The starting design is a 79-residue minibinder that lays two helices and an N-terminal loop against a bacterial STAS domain-containing protein.

Target: MATNTVDFGNLTIEIQQSANEVVYRFCGEVDEHFRQREVPRIAKPNITFILEDVATFNSCGIREWIYLVREIGDLGSLRFTRCSVAMIDQINMVPDSLGKGVVESFFAPYYCGCGGEVNRLISVADSLSHLVSKHAPEFKCENCGNTLEFDALEESYFLFTEAVMPKAS

Starting binder: NSIYLDPDDPENMMKYFREKAEEILEIIEELLDDVLEAQKKGSSEADDYKRLLIRHLDLMKQFNDYAEDFKKRILKKIN

Structure prediction before any mutation:
Amino acid sequence: MATNTVDFGNLTIEIQQSANEVVYRFCGEVDEHFRQREVPRIAKPNITFILEDVATFNSCGIREWIYLVREIGDLGSLRFTRCSVAMIDQINMVPDSLGKGVVESFFAPYYCGCGGEVNRLISVADSLSHLVSKHAPEFKCENCGNTLEFDALEESYFLFTEAVMPKAS
Amino acid sequence: NSIYLDPDDPENMMKYFREKAEEILEIIEELLDDVLEAQKKGSSEADDYKRLLIRHLDLMKQFNDYAEDFKKRILKKIN
């Protein structure tokens, strides 16, 4: 198993390879320091992006991001996993940010009166019926047991599901 | 719909900006009305609507950054 790290100052990418898989783990800001041409193109049947630590995008960064996603999407089956709220917002704003990739899992913002904002991880496969109908899955607060309130607009936040599931959608 | 963001296709880019701006502004307008109504009633829902409003104002700021980039690219293309 080979591990490589690419550092762009405000963004780091950790790359781990195995026989049939490559995993790119992104952490930080996708901005003007990001240079997609310096990211190794590794062809594997399964390509995973881990995106929970992606904090922000700007116009310079997103242009480089789109090129990266297009090229990697041609190298294997690209899965976006554990997408941060910022990553989902970006996909909803500019669908090309996903390219040929498929969102497997993502965080969604919720709120509890007892503790404030909390993000919960949603698996697309496990919540398909909710996502098709643009309803946020229900979760309980781990502190007080009350049902968490979805802290975004359902029609807005789940817009990306239209791009990801064209057959059922 | 998926909108392809291609600076070499200005007609598609103009469609994207028009439609996205209308979408975001409509949401912001509705949320502002919701905040004001909830405040008038003294409802605790006012805080929920405020968080949603701030969130969409931040999305509008991000949209503006992308519009500035489009402007730069179009100006380079026609000059």

Nothing here is measured in a lab: the structures are computed, and each effect is called from the modelled interface.

The binder's second helix makes most of the contacts. Its R51 and R55 form salt bridges with target D151 and D89, its L59, F63 and Y66 gather around target M93, and its D69 pairs with target R63. The first helix hydrogen-bonds to the target backbone through Y16 and K20, while the loop reaches target R70, V94 and D96. Each trial mutates the binder and is compared with the incumbent, the best design so far.

Trial 1. After F63L+D69E, predicted affinity for the target is far lower. In the incumbent's second helix, F63 rests on target M93, while D69 touches target S59 and pairs with R63. The variant has no reliable pose. Losing the aromatic ring or lengthening the acid could each spoil the fit.

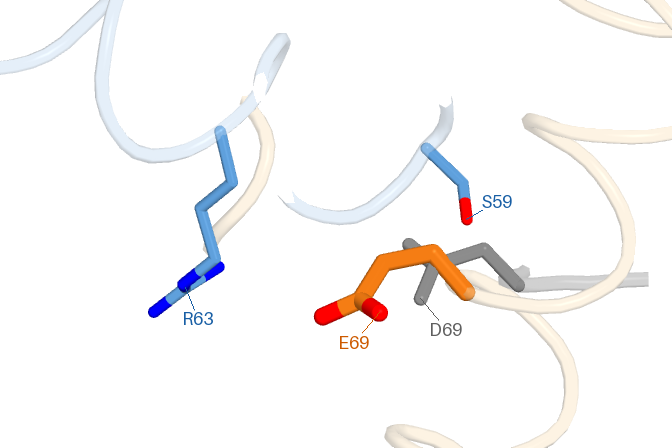
D69E near target S59 and R63, with the old side chain in gray, the new one in orange and target residues in blue. In every panel, a dashed line is a polar contact in that particular model; the text goes by what most predictions agree on, which may be fewer bonds.

Trial 2. Variant K20Q behaves as a weaker binder in the prediction. K20, on the first helix, donates a hydrogen bond to the backbone of target N92. The shorter, neutral glutamine only grazes N92 and M93, and binder Y66 also leaves M93. New contacts from binder D8 to target Y67 and binder Y16 to target V94 apparently do not compensate.

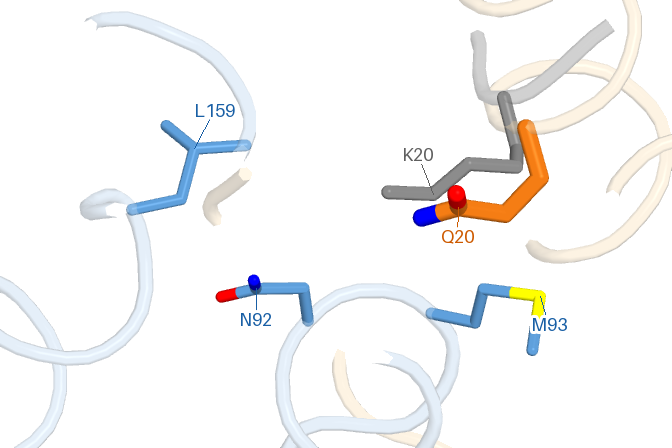
K20Q with target N92, M93 and L159.

Trial 3. The predicted outcome of D48S+L59E is a large loss of binding. D48 sits near the like-charged target E149, and L59 lies against target D89 and M93. The variant cannot be placed with confidence. Serine should relieve a repulsion, but glutamate at 59 would create another beside D89 and remove a nonpolar contact, making it the likelier culprit.

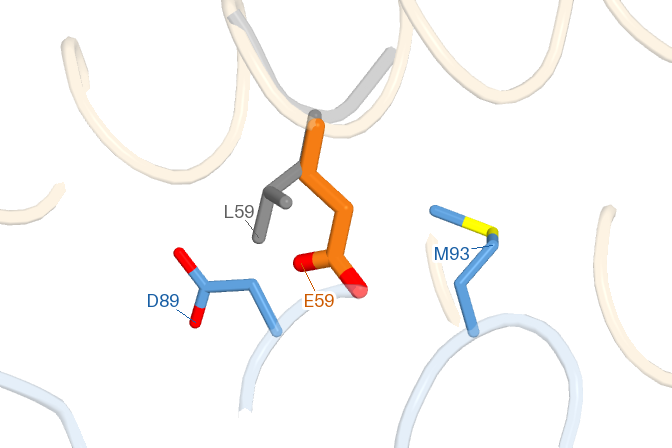
L59E with target D89 and M93.

Trial 4. After D48K+M60H, modelled affinity is higher. K48 lies against target E149, replacing a like-charge pairing with a complementary one. Position 60, also on the second helix, has no stable target contact as either residue. The binder's loop rearranges: P7 gains target R63, I66 and Y67, while Y4 and L5 give up packing on D96 and V94. Binder K20 loses its bond to N92. The charge reversal is the more direct explanation, though it is not tested alone. This variant becomes the incumbent.

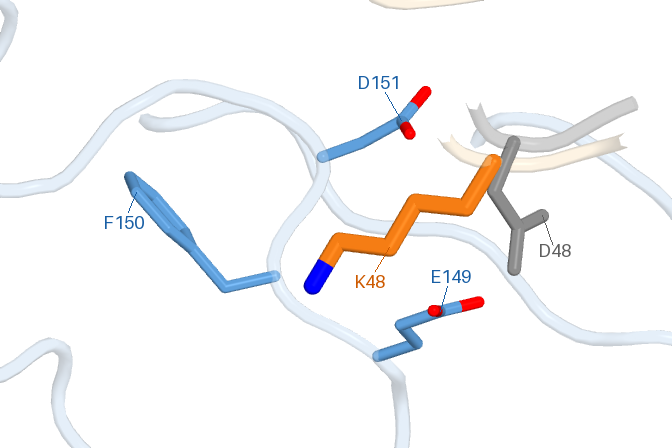
D48K with target E149, F150 and D151.

Trial 5. Variant K20Y+R51Q is predicted to be a severely compromised binder. In the incumbent, K20 lies along target M93, and R51 rests on target Y111 while bridging E149 and D151. No dependable pose emerges. Glutamine cannot supply the charge for those salt bridges, and tyrosine may fit poorly beside M93.

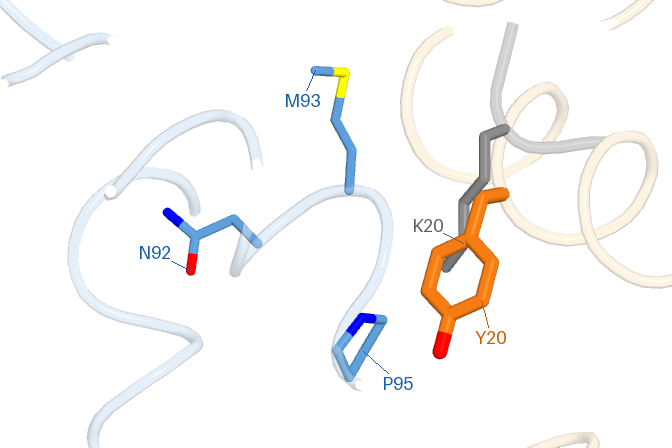
K20Y with target N92, M93 and P95.

Trial 6. The computed outcome of L5R+K48A is a steep drop in binding. Loop residue L5 touches target D96 and hydrogen-bonds through its backbone to target R70, while K48 meets target E149. The variant's placement is uncertain. Arginine would bring positive charge near R70, and alanine removes it from beside E149, so either could be responsible.

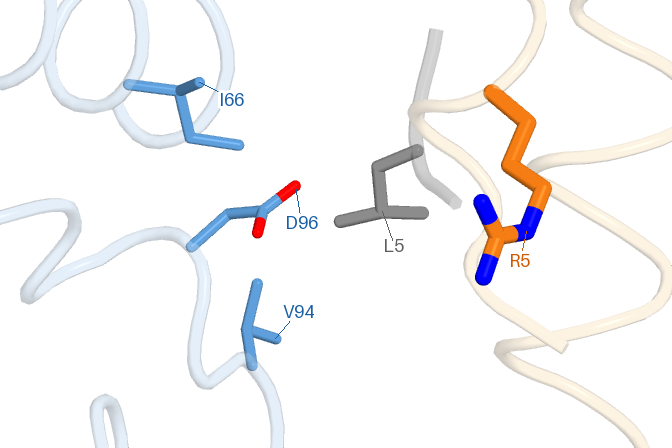
L5R, with the variant laid onto the earlier design's pose, beside target I66, V94 and D96.

Trial 7. After R51V+Y66S, expected affinity is lower. V51 keeps none of arginine's hold on target Y111, E149 and D151. Y66 bonds to the backbone of target F57 and covers N58, S59 and I62, whereas S66 only hydrogen-bonds to S59. The binder adopts a different pose, plausibly because two separate anchors on its second helix shrink together.

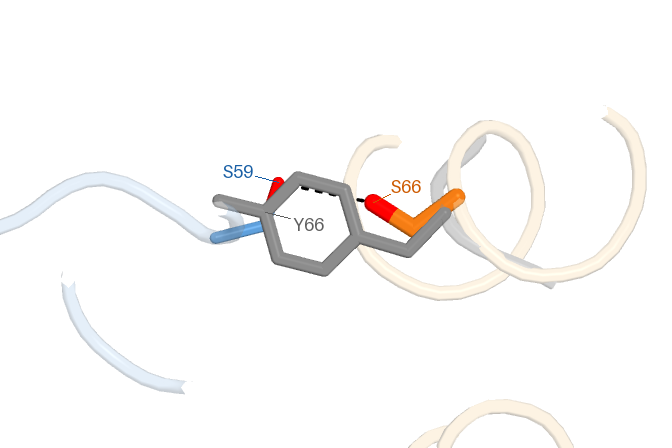
Y66S beside target S59, with the old binder laid onto the new pose.

Trial 8. Variant R51Y+L52F behaves as a much poorer binder in the model. R51 serves the target's acidic E149 and D151, and L52 fits against target A152 and L153. The prediction settles on no convincing arrangement. Adjacent aromatic rings may crowd this surface, and tyrosine leaves the acids without their positive partner.

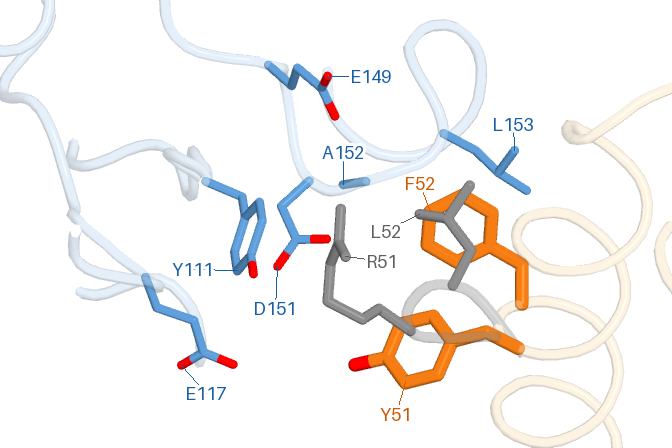
L52F and R51Y with target Y111, E117, E149, D151, A152 and L153.

Trial 9. The outcome of R51K+R73N is a predicted loss of binding. K51 keeps the salt bridge to target D151 and finds E117, but gives up Y111 and E149. Binder K48 also leaves E149, while Y4 gains a bond to target R70. Farther along the second helix, N73 loses the hydrogen bond R73 makes to target S59. Arginine's broad, flat head may matter at 51 beyond its charge, though the change at 73 could explain the loss too.

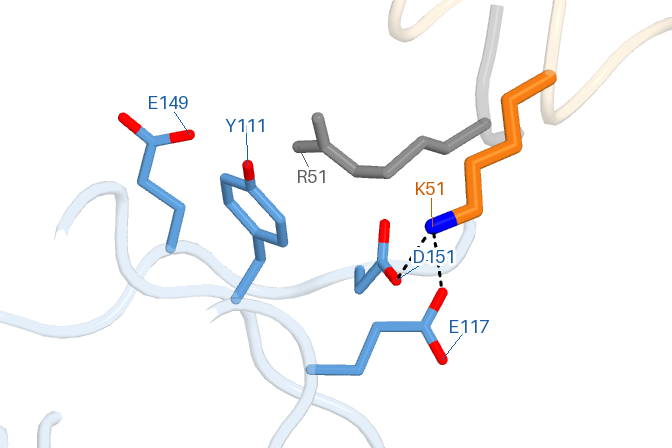
R51K with target Y111, E117, E149 and D151.

Trial 10. After K20Y+I24W, computed affinity is much lower. Both first-helix residues lie against target M93 in the incumbent. W24 stays there, but Y20 only brushes P95. Binder F17 loses target I62 and V94, and D8 loses Y67, despite new hydrogen bonds from binder L5 to D96 and H56 to S156. The larger rings may keep this helix from seating closely.

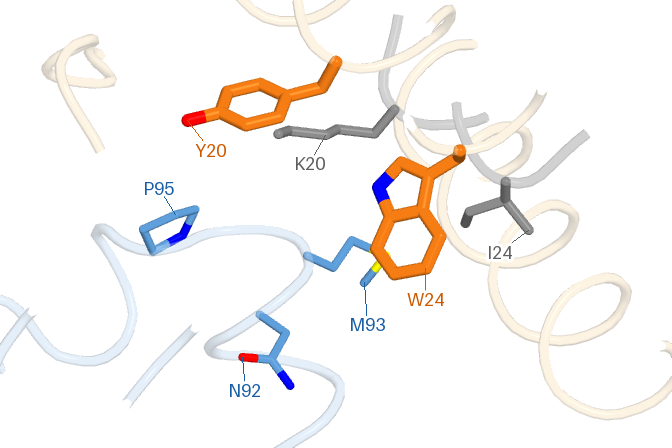
I24W and K20Y with target N92, M93 and P95.

Trial 11. Variant I27V+R55E is a badly weakened binder by prediction. Position 27, on the first helix, scarcely reaches target L153 with either side chain. R55 pairs with target D89, whereas E55 makes no lasting contact. Binder K48 and R51 also let go of target E149, and R51 leaves Y111. An acid placed among the target's acids probably unsettles the whole patch.

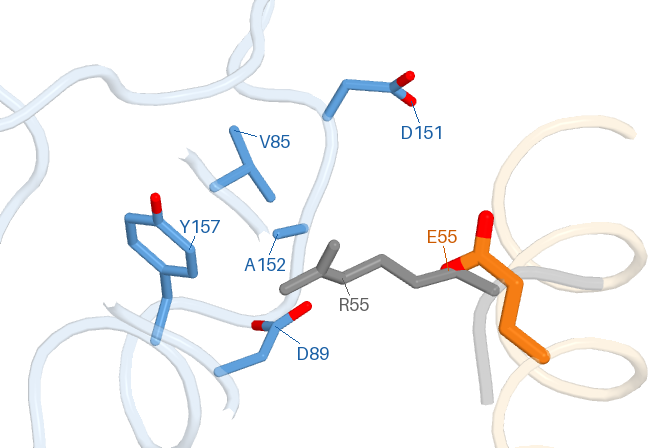
R55E with target V85, D89, D151, A152 and Y157.

Trial 12. The modelled outcome of Y66H is a gain in binding. Histidine keeps the packing on target N58 and I62 but drops tyrosine's contact with S59 and its bond to the F57 backbone. The contacts do not explain the gain, although a smaller polar ring may simply fit more easily. Y66H is carried into the new incumbent.

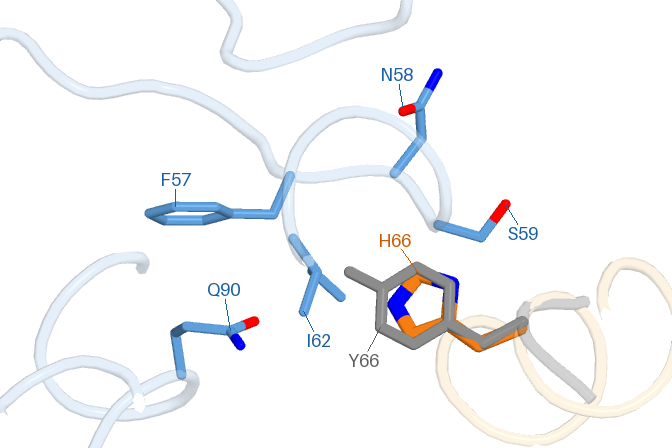
Y66H with target F57, N58, S59, I62 and Q90.

Trial 13. After R55H, predicted affinity is about the same. R55 forms a salt bridge with target D89 and leans on A152 and Y157, while H55 keeps just a hydrogen bond to D89. Elsewhere contacts are traded: binder K48 gains a bond to the backbone of target F150, for instance, and R51 loses packing on D151. A hydrogen bond to D89 thus seems an adequate substitute. The incumbent retains R55.

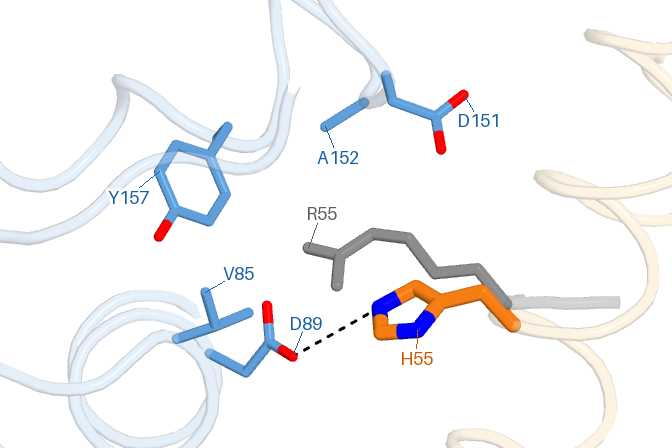
R55H with target V85, D89, D151, A152 and Y157.

Trial 14. Variant R55K+L59Y comes out of the prediction as a far weaker binder. K55 turns from target D89 to D151. Y59 touches D89 as leucine does and adds a hydrogen bond to it, but binder K20 and I24 both lose target M93. The bulkier tyrosine may displace the first helix, or the redirected lysine may disturb R51, which loses its packing on D151.

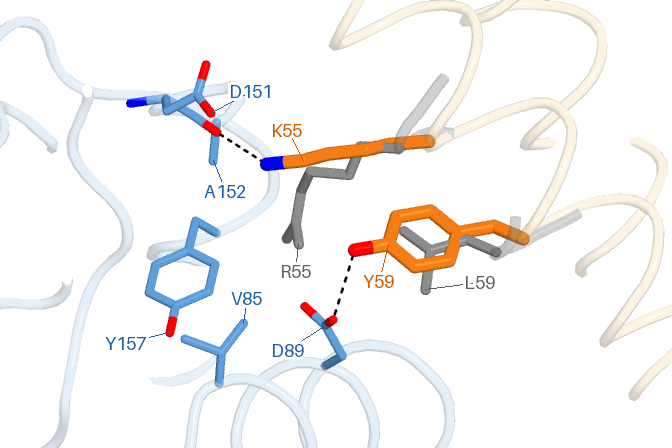
R55K and L59Y with target V85, D89, D151, A152 and Y157.

Trial 15. The outcome of L5M+F70Y is a computed gain in binding. L5 lies against the charged target D96, whereas the flexible M5 reaches the nonpolar I66 and V94. Position 70, on the second helix, touches target S59 with either ring. Some packing is lost, from binder P7, D8 and F17 to target R63, Y67 and V94 respectively. Methionine's better-matched surroundings are a plausible cause, though Y70 may contribute. Both mutations enter the incumbent.

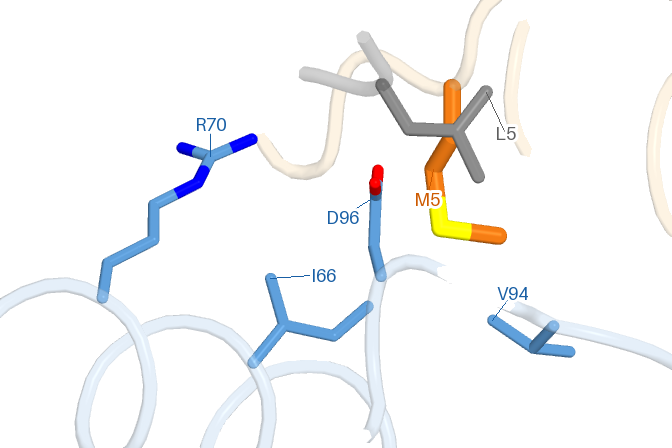
L5M with target I66, R70, V94 and D96.

Trial 16. After R55M+F63Y, expected affinity is far lower. M55 abandons target D89, A152 and Y157 and only skims D151. Y63 keeps target M93 but loses V94. On the first helix, K20 and I24 leave M93, and F17 swaps I62 for V94. A new salt bridge from binder K48 to target E149 does not offset this. Methionine cannot pair with D89 as arginine does, and the added hydroxyl at 63 may suit its nonpolar site poorly.

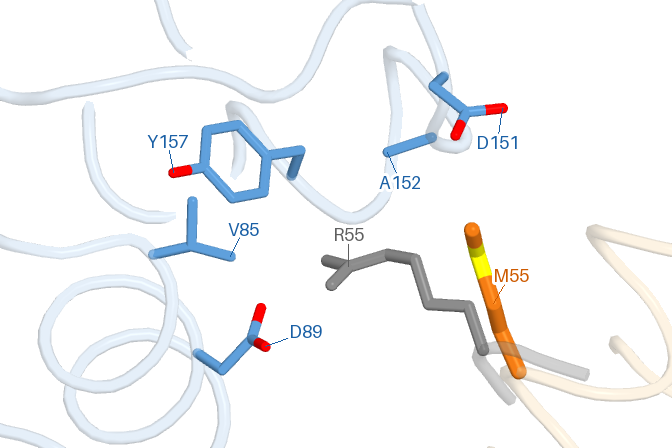
R55M with target V85, D89, D151, A152 and Y157.

The best design overall comes from trial 15 and carries L5M+D48K+M60H+Y66H+F70Y. Its interface is modelled with confidence, and it is predicted to bind far better than the start.

Final binder: NSIYMDPDDPENMMKYFREKAEEILEIIEELLDDVLEAQKKGSSEADKYKRLLIRHLDLHKQFNDHAEDYKKRILKKIN

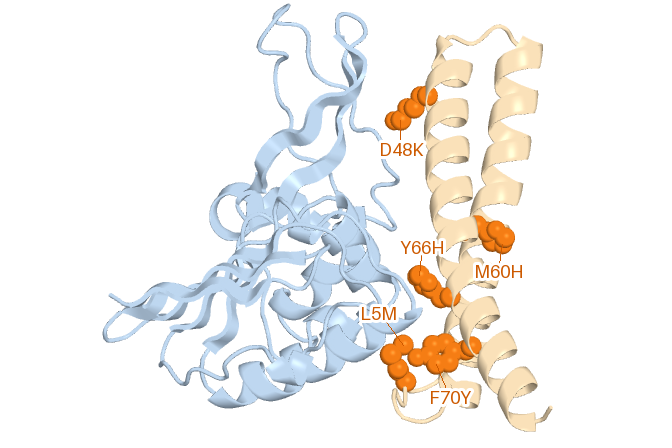
The final complex, with the target in pale blue, the binder in pale orange and side chains that differ from the start as orange spheres.

Against this target, the predictions favor positive charge facing the acidic patch of E149, D151 and D89. That means lysine at binder position 48, arginine at 51, and at 55 a side chain that bonds to D89, either arginine or histidine. Acids at 48, 55 or 59 appear only in less favored designs, as does every replacement of R51.

Around target I62, I66, M93 and V94, the predictions favor close nonpolar packing from binder M5, F17, I24, F63 and the long stem of K20, with L59 alongside. At target N58 and S59, they prefer histidine to tyrosine at binder position 66, accompanied by D69 and an aromatic ring at 70. They argue against glutamine at 20, bulkier rings at 20, 24, 52 or 59, and swapping out F63. Most of these lessons rest on paired mutations, so the firmest at a single position are keeping K20, the gain from Y66H and the tolerance of R55H.